Researcher: The target is an HTH domain protein from Halobacterium: MLPFDDETVTQVAADAGVTESALREAAKSVQATLADFPGLTVDGLVYEWRQAFREDPLVERRPDAWILRVPERVWADVRERAVIPNDIEDALMALYATETDEDGGGVALVIARNSATELR

The starting minibinder is: NIEEEEEILEEMIEEVFEMIRRYVESDEEEEEDPRLFFILMIILFRLKRMLRRVRRERRRRRRQ

Folding the sequences together gives this model.
């Protein structure tokens, strides 16, 4: 389950001239790409990134999401692997950016934590 | 020899971390292969898994 407010998704999609469905699918594709590292959960991936990157990518840890700023090369790799359509990319980046209050180095990235399975 | 294996794995892990750092911080890299970053992450995971196995085996042998 994606951690975005429905009204926010609606507004970002409208501003970018894309459908909500396309924007949600792009976000899901990024999430799935990050969850597809062999033997790593999303939480584990974030942990490894915090150790590997010179600047800590963590902006905010929420109960349902990691709010990050990652190096541009990392975003480029994720975007390509997730096969994000060019006409959706800017909208997706704008969606992630709504979750941070300030400009910074790198690209905003919002990843759902695996708390949706806590019932199990 | 199990100690030597542990030290080798620790050194390899540090080398992979350095490769990841150089990759993500370099703006002048001519190679644009997005698969390299993911490959390095997979290698890192495998090395860490191997290190955990070695550490468990060392702990098992501690009394012997």
């Amino acid at each position: 389950m994606l951690p975005f407010d429905d009204e926010t998704v609606t507004q970002v999609a409208a501003d970018a001239g894309v459908t909500e469905s396309a924007l949600r699918e792009a976000a899901k594709s990024v999430q799935a790409t990050l969850a597809d590292f062999p033997g790593l959960t999303v939480d584990g991936l974030v942990y490894e990134w915090r150790q590997a990157f010179r600047e800590d990518p963590l902006v905010e840890r929420r109960p349902d999401a990691w709010i990050l700023r990652v190096p541009e090369r990392v975003w480029a790799d994720v975007r390509e692997r997730a096969v994000i359509p060019n006409d959706i990319e800017d909208a997706l980046m704008a969606l992630y950016a709504t979750e941070t209050d300030e400009d910074g180095g790198g690209v905003a990235l919002v990843i759902a934590r695996n708390s949706a399975t806590e019932l199990r | 020899n199990i100690e030597e294996e542990e030290e080798i794995l620790e050194e390899m892990i540090e080398e992979v971390f350095e490769m990841i750092r150089r990759y993500v911080e370099s703006d002048e890299e001519e190679e644009e292969d997005p698969r390299l970053f993911f490959i390095l992450m997979i290698i890192l995971f495998r090395l860490k898994r191997m290190l955990r196995r070695v550490r468990r085996e060392r702990r098992r042998r501690r009394r012997q």

Modeller: All structures and shifts in binding here are computed predictions, unconfirmed by measurement.

Researcher: Would I regret ordering a binder with I to L at position 2 and F to L at position 45?

Modeller: I2 has no steady contact; F45 rests on target G39 and L40. Not really: predicted binding is about the same, so the starting design remains the parent. L2 stays uninvolved, and L45 meets target F37 and L40, apparently an even hydrophobic trade.

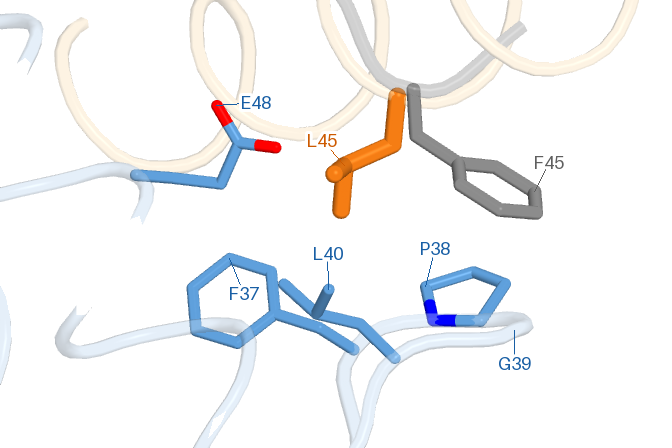
F to L at position 45 near target F37 and L40, with the old side chain gray, the new orange and target residues blue. These views use one predicted model apiece and draw its polar contacts as dashes; the text follows the consensus of the predictions, so the two can differ.

Researcher: Do we lose affinity with F to I at position 17, R to E at 22, E to D at 25 and D to I at 33?

Modeller: F17 touches target Q51 and A52, E25 pairs with target R54, and the others lack steady contacts. No, predicted affinity is kept, and the parent stays. I17 loses target Q51, perhaps offset by binder I20 reaching target F53 and binder E18 joining D25 at target R54.

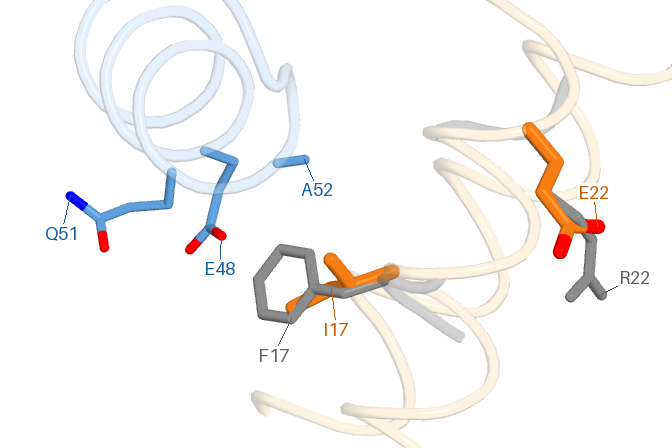
F to I at position 17 and R to E at 22, with target Q51 and A52.

Researcher: After V to A at position 16, S to R at 26, P to G at 34 and F to L at 45, how does binding compare?

Modeller: V16 is uninvolved, S26 makes a backbone hydrogen bond with target R73, P34 touches target E80, and F45 meets target G39 and L40. Predicted binding is better, making this the parent. R26 loses that bond, G34 grazes target D77 and E80, and L45 repeats its earlier trade. That trade looked neutral, so the other changes probably matter more.

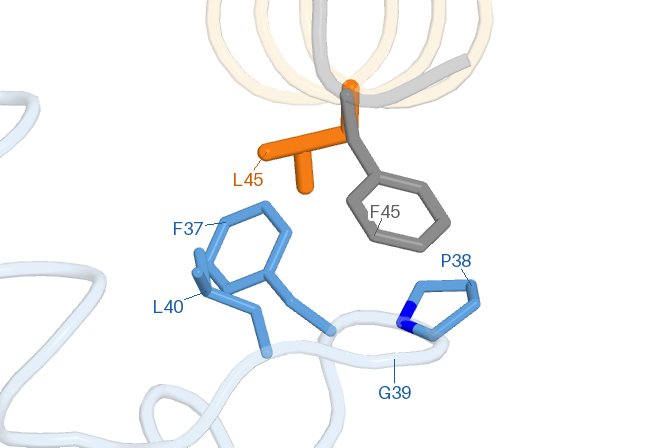
F to L at position 45 beside target F37, G39 and L40.

Researcher: Are R to D at position 22 and D to P at 27 likely to hurt?

Modeller: Neither old residue holds the target steadily. No, they are predicted to help, and both carry forward. D22 forms a salt bridge with target R54, P27 brushes target R73, and binder E28 gains target A76 and R79. Complementary charge and a stiffer loop may both contribute.

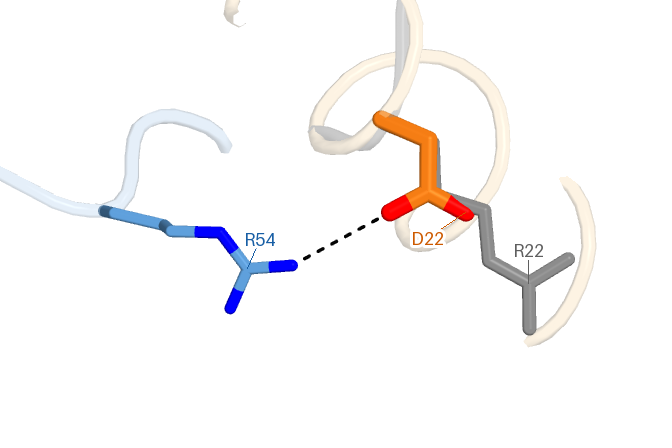
R to D at position 22 beside target R54.

Researcher: Would I regret R to H at position 21, F to K at 37, M to Y at 41 and L to Q at 44?

Modeller: R21 hydrogen-bonds to the backbone of target Q51 and A52. Binder F37 nestles among target W49, F53, V74 and D77, M41 meets target F37 and W49, and L44 grazes target E48. Probably: predicted binding is far worse. No reliable bound structure emerges; burying lysine's charge is one plausible cause.

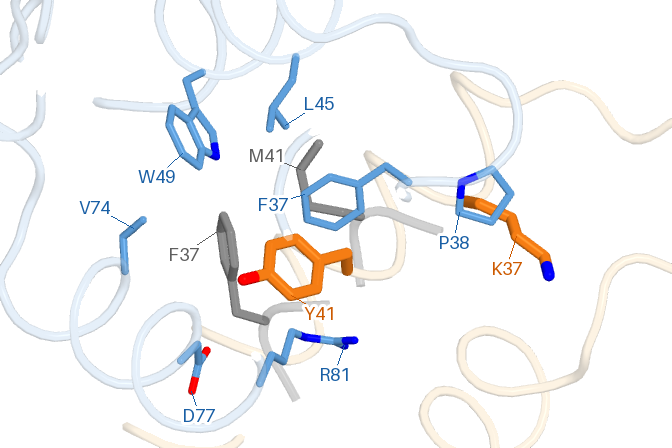
M to Y at position 41 and F to K at 37, near target F37, W49 and V74.

Researcher: Does affinity fall with E to D at position 25, E to P at 28, E to G at 29 and F to H at 37?

Modeller: E25 touches target R54, E28 holds target A76 and R79, E29 is free, and binder F37 fills that hydrophobic pocket. Yes, predicted affinity falls sharply. D25 pairs with target R54 and G29 brushes target R73, but P28 loses both partners. H37 keeps only target W49, suggesting that its new hydrogen bond there cannot replace phenylalanine's packing.

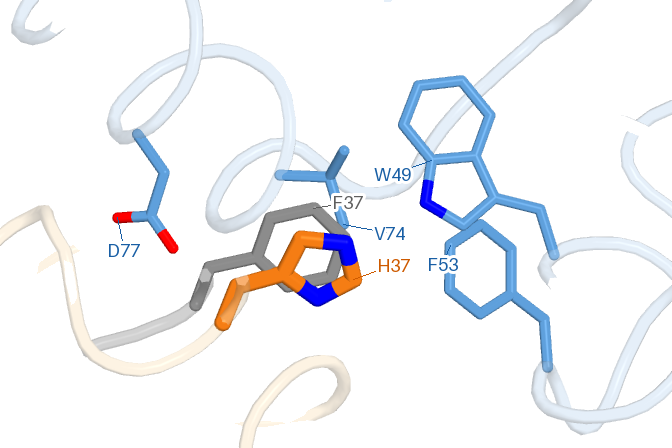
F to H at position 37 among target W49, F53, V74 and D77.

Researcher: How does a mutant with R to E at position 26 and G to H at 34 compare?

Modeller: R26 skims target R73, and G34 skims target D77 and E80. It is predicted to bind worse than the parent. Yet E26 gains a salt bridge to target R73 and H34 a hydrogen bond to target D77, so the contacts don't explain the loss.

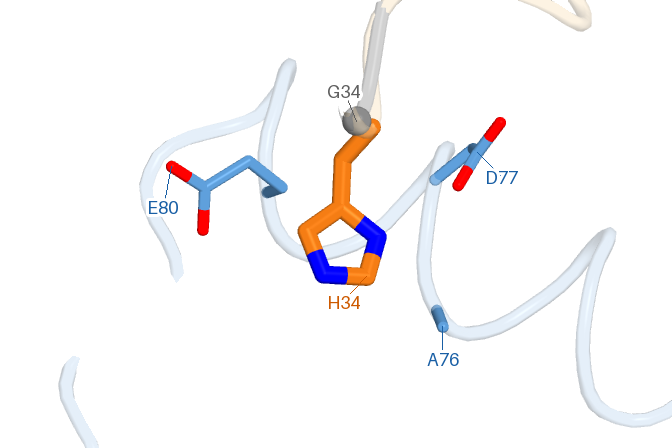
G to H at position 34 near target D77 and E80.

Researcher: Would R to W at position 21, P to Q at 27, M to Y at 41 and L to V at 45 hurt?

Modeller: R21 bonds to target Q51 and A52, P27 brushes target R73, and M41 and L45 together cover target F37, L40 and W49. Yes, the predicted harm is large. The mutant finds no convincing placement, possibly because the added rings crowd the interface.

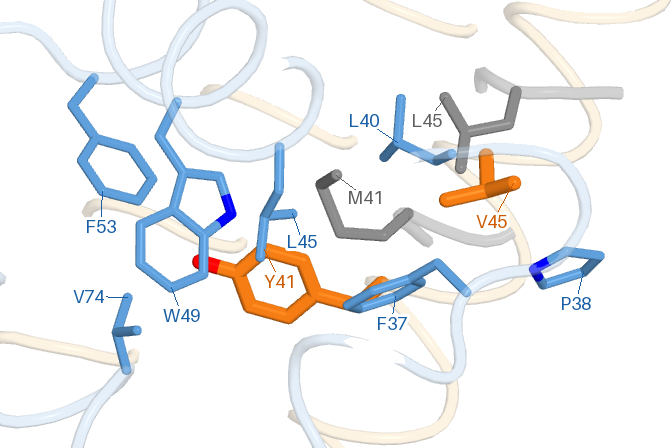
L to V at position 45 and M to Y at 41, overlaid on the parent's pose near target F37, L40 and W49.

Researcher: Would I regret F to L at position 17, R to S at 21, F to K at 37 and F to Q at 38?

Modeller: F17 and R21 contact target Q51 and A52, binder F37 fills its pocket, and F38 spans target T33, F37, D77, V78 and R81. Probably: modelled binding gets much worse. There is no dependable complex, plausibly because polar side chains replace the central aromatic pair.

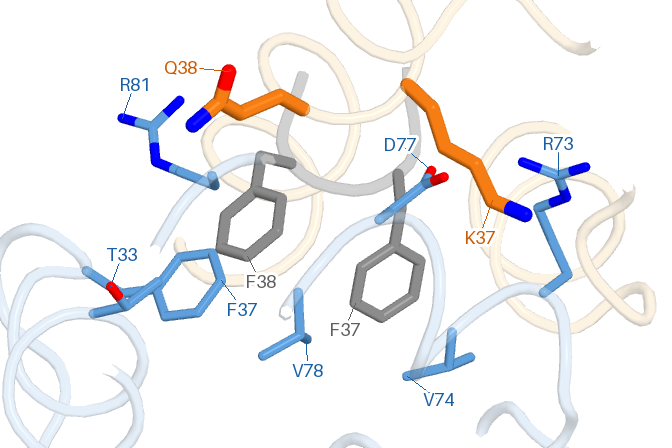
F to Q at position 38 and F to K at 37, overlaid on the parent's pose near target F37, V74 and V78.

Researcher: Do R to E at position 26 and F to W at 37 cost affinity?

Modeller: R26 grazes target R73; binder F37 sits against target W49, F53, V74 and D77. Yes, predicted affinity drops steeply, leaving the placement uncertain. The earlier E26 mutant suffered less, so tryptophan may be too large for the pocket.

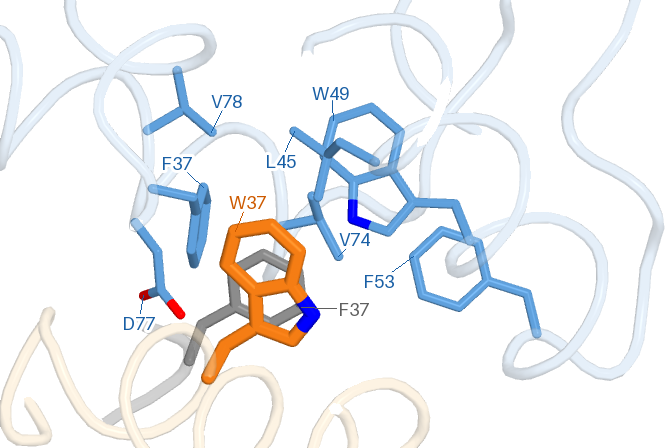
F to W at position 37 among target W49, F53 and V74.

Researcher: Following I to N at position 42 and L to I at 45, how does binding compare?

Modeller: I42 lightly touches target F37 and P38; L45 lies on target F37 and L40. The mutant is predicted to bind better and becomes the parent. Both new residues keep the same partners, so the contacts leave the gain unexplained.

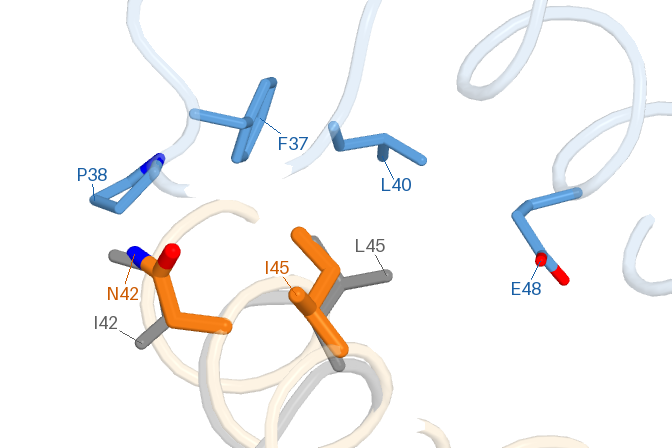
L to I at position 45 and I to N at 42, near target F37, P38 and L40.

Researcher: Are Y to D at position 23 and V to D at 24 likely to hurt?

Modeller: Y23 leans on target R73 and hydrogen-bonds to target D77; V24 fits against target F53, P71 and V74. Yes, severely, by prediction. No trustworthy arrangement remains, probably because short, charged aspartates cannot cover that partly nonpolar surface.

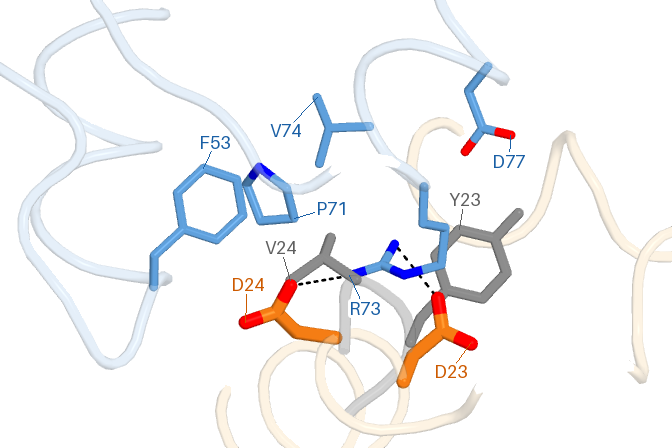
V to D at position 24 and Y to D at 23, near target F53, V74 and D77.

Researcher: Would I regret E to N at position 28, M to Y at 41, K to M at 48 and R to D at 52?

Modeller: E28 now makes a backbone hydrogen bond with target R73, M41 touches target F37 and W49, K48 pairs with target E48, and R52 is free. Probably: expected binding is far worse, with no settled complex. Removing the salt bridge may matter, and Y41 again accompanies a collapse, though it has not appeared alone.

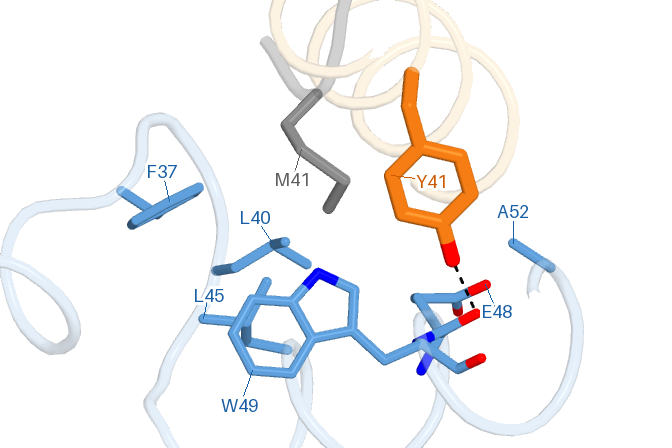
M to Y at position 41 near target F37 and W49.

Researcher: Do we lose affinity with R to G at position 21 and L to N at 36?

Modeller: R21 hydrogen-bonds with target Q51, A52 and R54; L36 has no steady partner. No, predicted affinity rises, and this becomes the parent. G21 skims target A52 and R54, N36 brushes target D77, and binder I20 gains target A52 and F53. Removing a bulky positive residue beside target R54 may let the first helix settle closer.

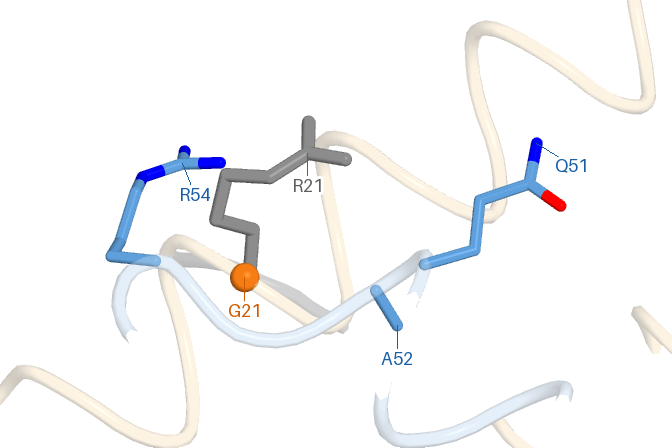
R to G at position 21 near target Q51, A52 and R54.

Researcher: How does binding compare after F to I at position 17 and R to S at 26?

Modeller: F17 covers target Q51 and A52; R26 grazes target R73. Computed binding is worse than the parent's. S26 hydrogen-bonds to target R73, but I17 loses target Q51 and binder L44 loses its packing against target E48. Reduced packing may be responsible, although an earlier combination tolerated I17.

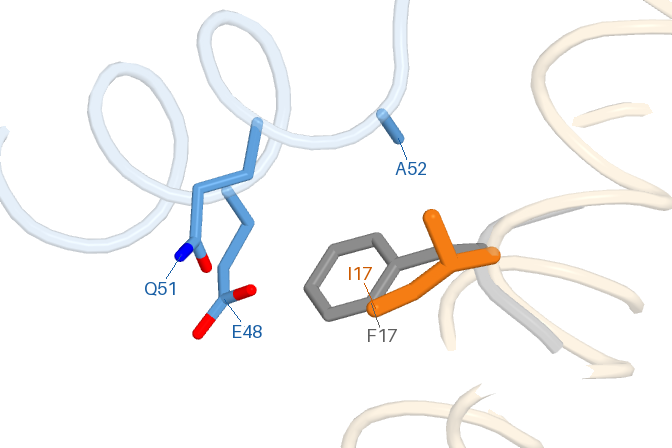
F to I at position 17 beside target Q51 and A52.

Researcher: Would N to F at position 36 and L to V at 44 hurt?

Modeller: N36 brushes target D77, and L44 rests against target E48. Yes, the predicted interaction weakens. F36 finds no steady partner and V44 scarcely reaches target E48, suggesting an unused ring and too short a side chain.

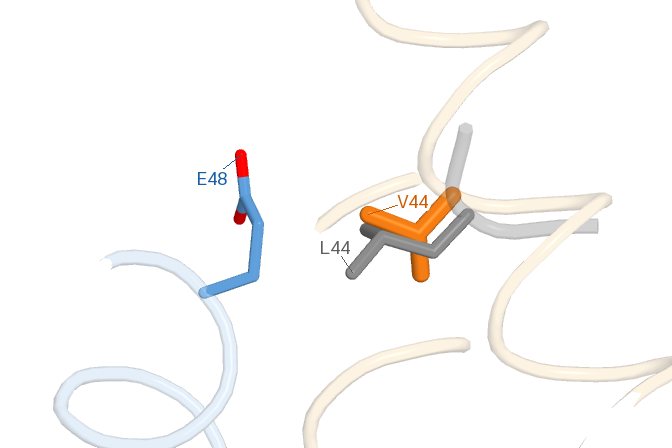
L to V at position 44 beside target E48.

Researcher: Would I regret F to Y at position 17, D to L at 22, E to W at 29 and I to V at 45?

Modeller: F17 covers target Q51 and A52, D22 pairs with target R54, E29 is free, and I45 meets target F37 and L40. Probably: predicted binding is much worse. Y17 adds a hydrogen bond to target E48, W29 skims target R73, and V45 adds target G39. L22 loses the salt bridge, one likely contributor.

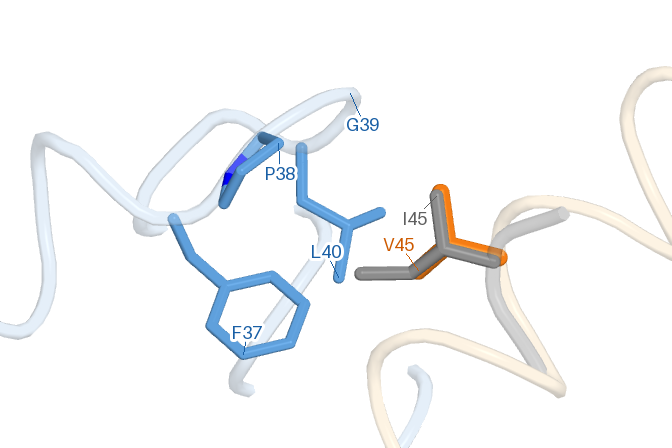
I to V at position 45 near target F37, G39 and L40.

Researcher: Does affinity fall with Y to D at position 23, F to V at 37, F to I at 38 and N to Y at 42?

Modeller: The three old aromatics surround target D77 and together cover target W49, F53 and V78; N42 grazes target F37 and P38. Yes, predicted affinity falls greatly, and no credible complex forms. Smaller hydrophobic residues may underfill the site, though D23 could also be responsible.

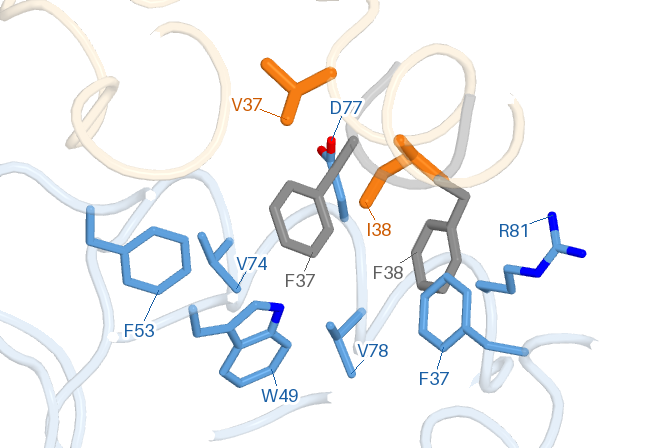
F to I at position 38 and F to V at 37, overlaid on the parent's pose near target W49, F53 and V78.

Researcher: After G to R at position 34 and L to E at 44, how does binding compare?

Modeller: G34 skims target D77 and E80, and L44 lies against target E48. Predicted binding is far worse than the parent's. R34 holds nothing steadily, while E44 puts negative charge beside target E48, probably repelling it.

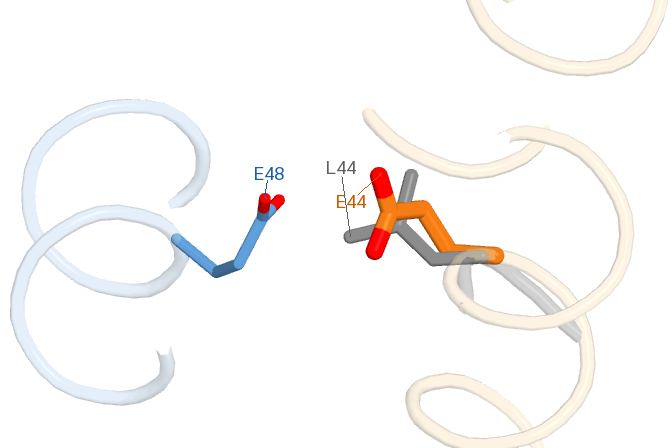
L to E at position 44 beside target E48.

Researcher: Which design is best overall?

Modeller: The one that introduced G21 and N36, also carrying A16, D22, R26, P27, G34, N42 and I45. It has a confidently modelled interface and is predicted to bind far better than the start: NIEEEEEILEEMIEEAFEMIGDYVERPEEEEEDGRNFFILMNILIRLKRMLRRVRRERRRRRRQ

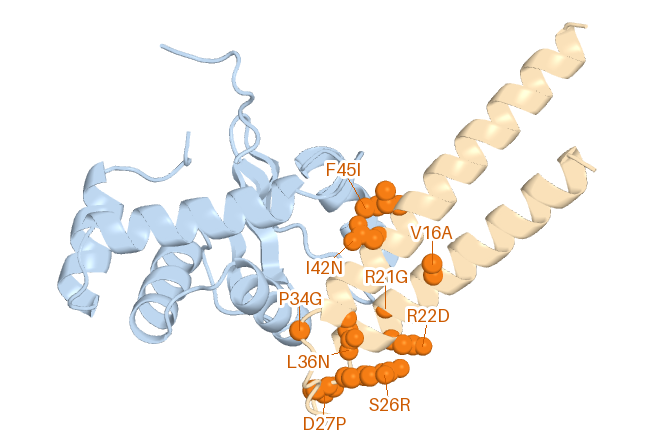
The final complex, with the target pale blue, the binder pale orange and side chains that differ from the start as orange spheres.

Researcher: What does this target want from a binder?

Modeller: The predictions favor a hydrophobic core drawn from both binder helices. Binder F37 and V24 cover the pocket around target W49, F53 and V74, while F38, M41 and I45 gather around target F37. Binder F17 and I20 cover target A52, and Y23 supplies a ring and a hydrogen bond at target D77.

At the edges, they favor acidic binder residues at 18, 22 and 25 facing target R54, and binder L44 and K48 against target E48, with glycine at binder positions 21 and 34.

They argue against polar, smaller or larger replacements for binder F37, losing the ring at 38, aspartate at 23 and 24, tyrosine at 41 and negative charge at 44. Because the changes came in groups, each single-position preference remains an inference.